# Designing a minibinder against an acyl dehydratase

A tryptophan on one helix of the target, an acyl dehydratase from Pseudomonadota, was the landmark of this site: the second and third helices of a 90-residue minibinder both leaned against it. Every structure here, and every gain, loss or tie, was computed rather than measured.

Target sequence: MLYYEDIAVGKIQRFGSKLVTREEVVDFASRYDPQPFHLDDEAAAQTYFGRLSASGWHTGAMAMRMMVDHMKAHEQAGLGSPGIDELRWLKPVYPGDTLRCEMEVVEKRRSAKRPDMGILSSKLTVLNQHDEPVMTMRSAGLIRVRDAAGNGQA

Starting binder: SEMANFNNLSDDDFQEMVEMLEGMVDEARKADLSEKKSFRDGQSTAFFMMMVIFSAEDDIKAGGSERVKRLLPRAEDALSEVMSLIAPYQ

That tryptophan was W57. The binder's second helix also covered target A61, M64 and V68 and reached the charged R65 and K72, while its third helix lay against target R31 and Y32.

Mutant 1. F54L and Q90M made predicted binding weaker than that of the starting design. On the second helix, F54 had rested on target A61, M64 and R65; leucine lost A61 and a backbone hydrogen bond with R65. At the binder's tail, methionine kept glutamine's contacts with target W57 and W89, so suspicion fell on position 54, although neither mutation was tested alone.

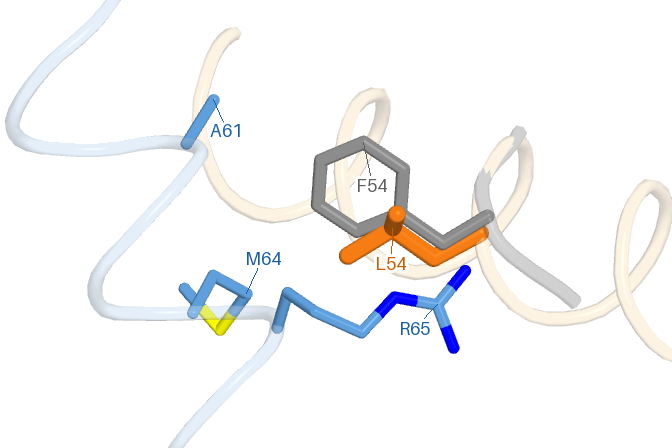
F54L beside target A61, M64 and R65, with the old side chain gray, the new one orange and target residues blue. Here and below, any dashes link polar atoms that lie close in one sampled model; the text follows the consensus of the predictions, so the two can differ.

Mutant 2. The modelled effect of F47I and F54E on the starting design was detrimental. Isoleucine, on the second helix, kept target W57, M64 and I84 but no longer reached G60 or L87. Glutamate formed a salt bridge with target R65 while giving up A61 and M64. The new charge pair apparently could not repay the lost aromatic packing.

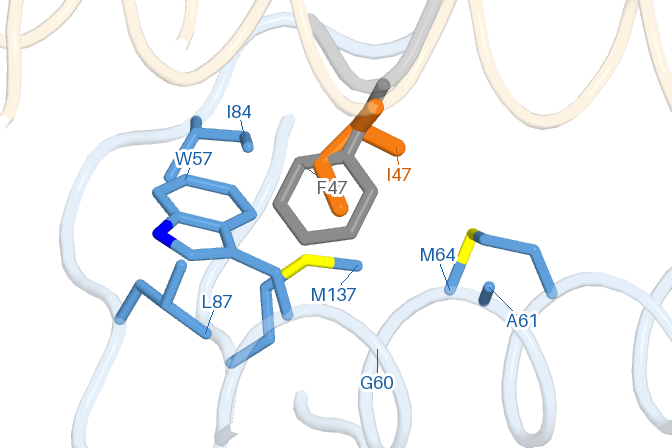
F47I among target W57, G60, M64, I84 and L87.

Mutant 3. With F54D alone, predicted binding got worse than at the start. Aspartate stayed against target R65 and kept the backbone hydrogen bond, but left A61 and M64. This suggested that position 54 needed to cover nonpolar surface, despite the positive charge nearby.

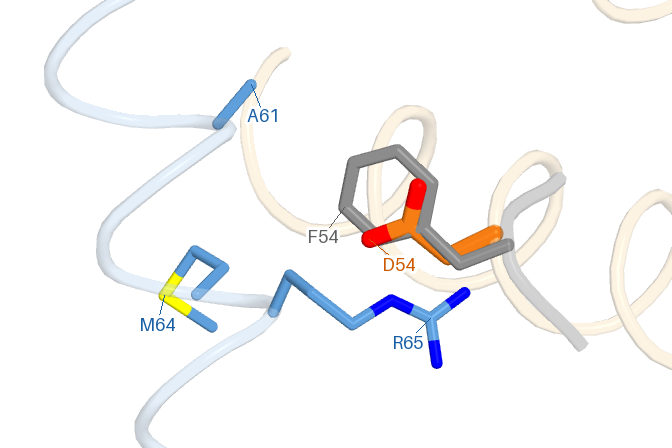
F54D beside target A61, M64 and R65.

Mutant 4. Carrying Q43I and L79R, the binder was predicted to attach far less firmly than the starting design. Binder Q43 had lain against target W57, and binder L79, on the third helix, against target Y32. The mutant could not be placed reliably, so its contacts were unknown; putting a charge where leucine had met an aromatic ring was one plausible cost.

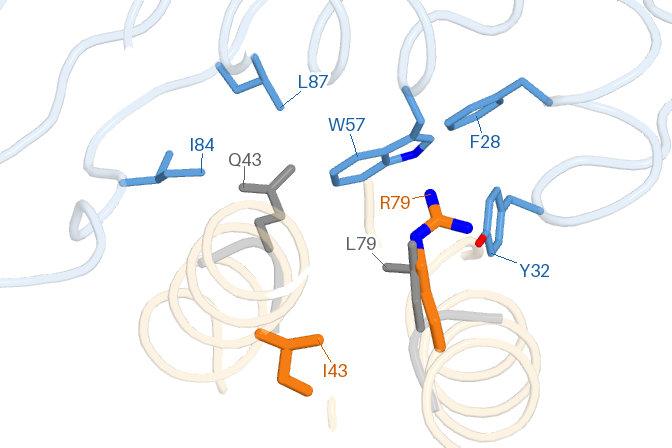
L79R and Q43I, laid onto the earlier design's pose, near target F28, Y32 and W57.

Mutant 5. With A4W and F48G present, the binder's computed hold tightened. In the opening loop, alanine had made no lasting contact, whereas tryptophan reached target G80, whose lack of a side chain can let a ring approach the backbone. Position 48, on the second helix, only grazed target S81 before and after. Binder N7 also gained target E75, and binder M51 gained target P82. Neither mutation could claim the credit alone, and both entered the best design so far.

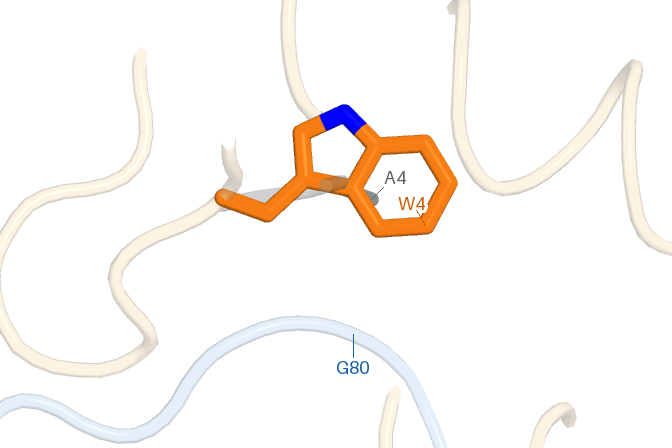
A4W beside target G80.

Mutant 6. M83L made predicted binding stronger still and was kept. On the third helix, leucine retained target Y32 and W57 but let go of F28. In the opening loop, binder M3 gained target L142, and binder W4 formed a backbone-to-backbone hydrogen bond with target L79. The less flexible leucine may have seated the binder better, though its own contacts did not explain the gain.

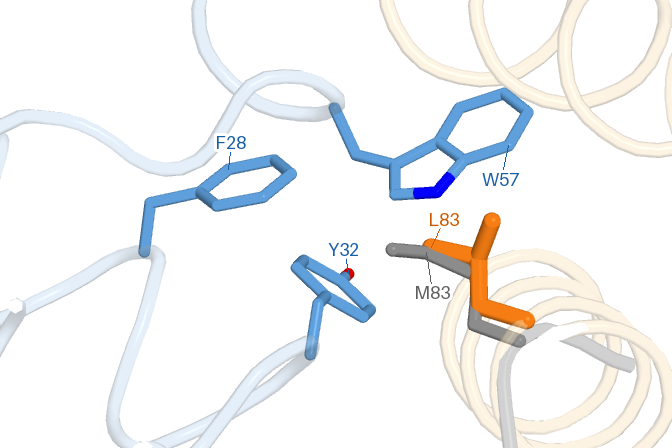
M83L among target F28, Y32 and W57.

Mutant 7. The computed effect of M51F and L83W on the best design so far was severely detrimental. Binder position 51 still touched target M64 and V68, and position 83 still touched target Y32 and W57. Elsewhere, binder F6 and N7 gained contacts, but binder W4, M50 and E76 parted from target G80, M64 and R31, respectively. The larger rings may have nudged the binder out of position.

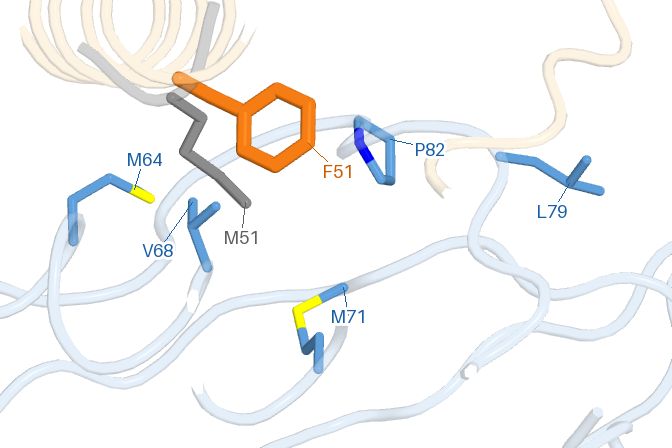
M51F near target M64, V68, M71 and P82.

Mutant 8. When it came to F6I and S80A, predicted binding got better, and both were carried forward. In the opening loop, phenylalanine had touched target M71; isoleucine added V68, K72 and L79. On the third helix, alanine sat against target Y32 as serine had. Broader loop packing or alanine's preference for helices could each have helped.

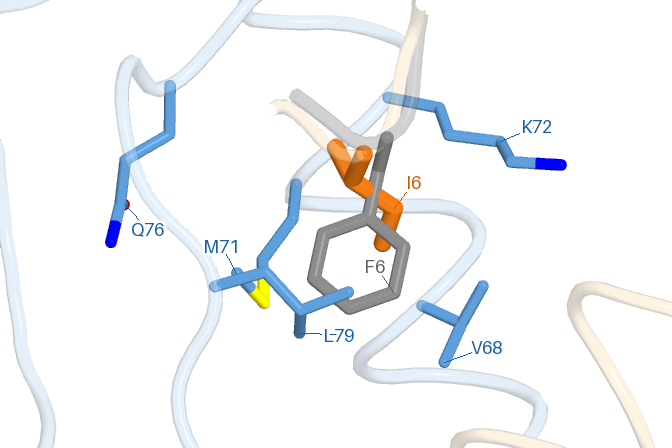
F6I among target V68, M71, K72 and L79.

Mutant 9. Carrying I53W and E76T, the binder was expected to attach far less firmly than the best design so far. I53, on the second helix, had only brushed target Y32, while E76, on the third, had formed a salt bridge with target R31. No trustworthy bound arrangement emerged, leaving crowding by tryptophan and loss of the charge pair as untested explanations.

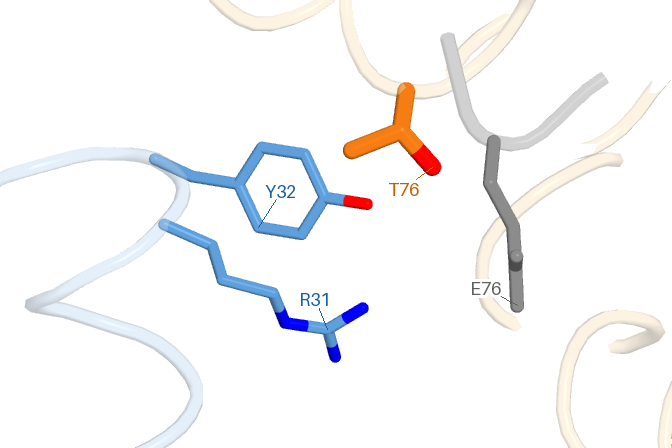
E76T beside target R31 and Y32.

Mutant 10. With G48S present, the modelled hold stayed about the same, so glycine remained. Glycine had skimmed target S81 and P82, and serine settled against S81. That small added contact seemed to be worth little.

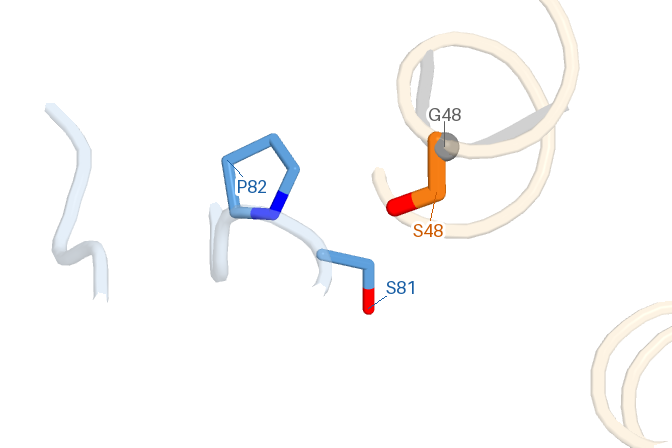
G48S beside target S81 and P82.

Mutant 11. F47Y and S55L made predicted binding stronger, and both joined the best design so far. Tyrosine kept target G60, M64, I84 and M137, traded W57 and L87 for M67, and hydrogen-bonded to the G60 backbone. Such a partner can offset the cost of burying a hydroxyl. Leucine, further along the second helix, made only glancing contact with target V68, K72 and L79, much as serine had with V68. Other contacts shifted too, with binder M3 gaining target D116 and binder I6 losing target V68. Tyrosine looked the likelier contributor but was not tested alone.

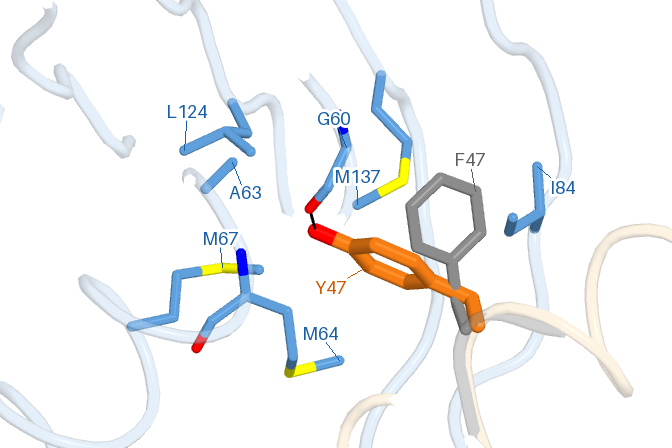
F47Y among target G60, M64, M67, I84 and M137.

Mutant 12. The predicted effect of N7L and R40P was strongly detrimental, and neither was kept. Binder N7 had lightly touched target K72 and E75, and binder R40 the target strand from I84 to L87. Such faint contacts explained little, and the mutant's placement was uncertain. Proline, which lacks a backbone amide hydrogen, may have disturbed the second helix.

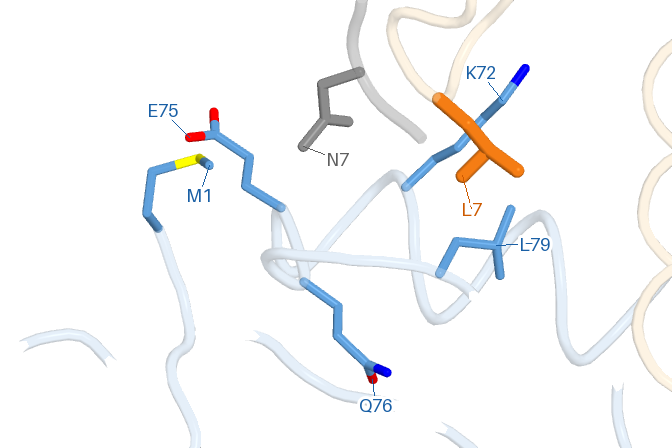
N7L, laid onto the earlier design's pose, near target K72, E75 and Q76.

Mutant 13. As for A46R and D58F, computed binding got far worse than that of the best design so far. On the second helix, A46 had nestled against target W57, and D58 had formed salt bridges with target R65 and K72. No dependable complex was obtained. Arginine may have been too bulky beside the tryptophan, and phenylalanine could not supply aspartate's charge.

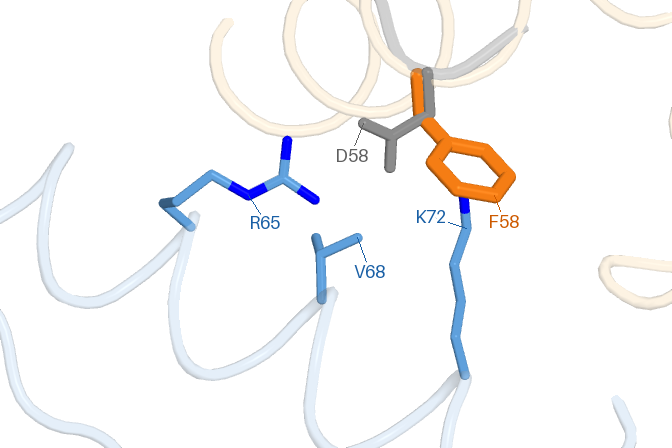
D58F, laid onto the earlier design's pose, near target R65, V68 and K72.

Mutant 14. Carrying E76Y, the binder was predicted to attach about as firmly as the best design so far, which kept its glutamate. Tyrosine lay against target R31 in place of the salt bridge, and binder M3 lost target D116. Packing a ring against this arginine apparently served about as well as pairing with its charge.

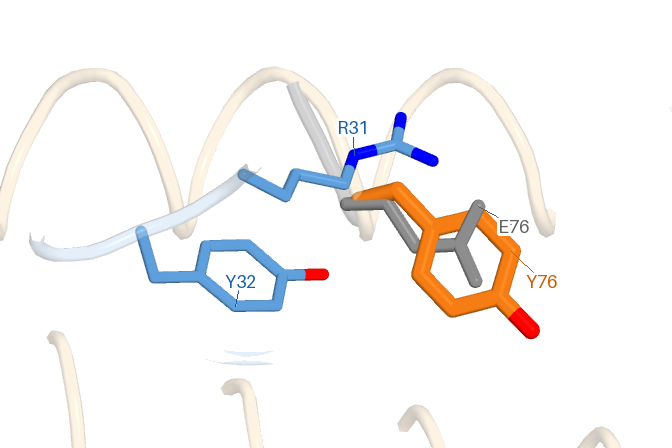
E76Y beside target R31 and Y32.

Mutant 15. With F54G and D58G present, the modelled hold loosened greatly, and neither was adopted. Binder position 54 lost target A61 and M64 and scarcely reached R65, while position 58 lost its salt bridges to target R65 and K72. The opening loop's contacts also shifted, and binder W4 lost its hydrogen bond with target L79. Besides removing side chains, the glycines may have destabilized the helix.

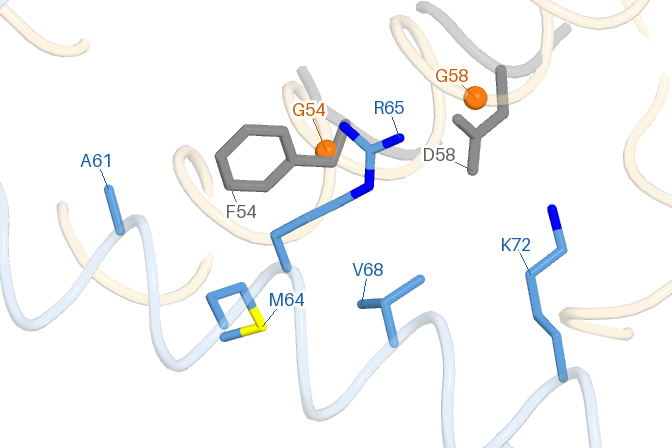
F54G and D58G near target A61, M64, R65 and K72.

The best design overall was mutant 11, which carried A4W, F6I, F47Y, F48G, S55L, S80A and M83L. It was predicted to bind far better than the start, and its interface was modelled with confidence.

Final binder: SEMWNINNLSDDDFQEMVEMLEGMVDEARKADLSEKKSFRDGQSTAYGMMMVIFLAEDDIKAGGSERVKRLLPRAEDALAEVLSLIAPYQ

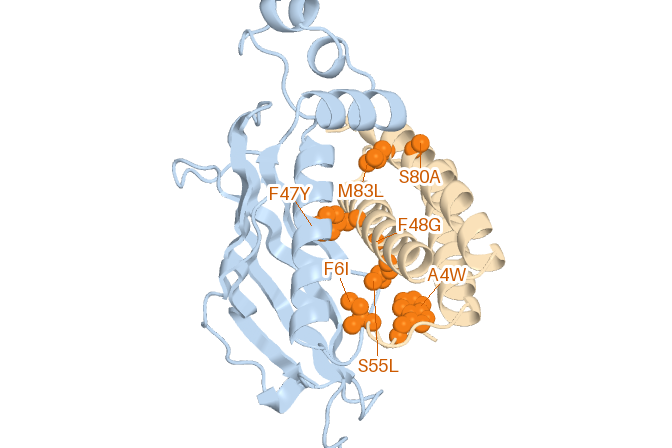
The whole final complex, with the target pale blue, the binder pale orange and side chains that differ from the start as orange spheres.

The predictions favored an interface built on the binder's second helix: tyrosine at 47 reaching the target G60 backbone, phenylalanine at 54 covering target A61 and M64, and methionines at 50 and 51 between them. They also favored keeping glutamine at 43 and a small residue at 46 beside target W57, and an acid at 58 facing target R65 and K72, though all three were changed only in double mutants.

On the third helix, they favored leucines at 79 and 83 and alanine at 80 against target Y32, with glutamate or tyrosine at 76 meeting target R31. In the opening loop, the preferred designs placed tryptophan at 4 and isoleucine at 6 near target L79. The predictions argued against smaller or acidic residues at binder position 54 and, less certainly because the mutations came in pairs, against arginine at 46 or 79, large rings at 51, 53, 58 or 83, and proline at 40.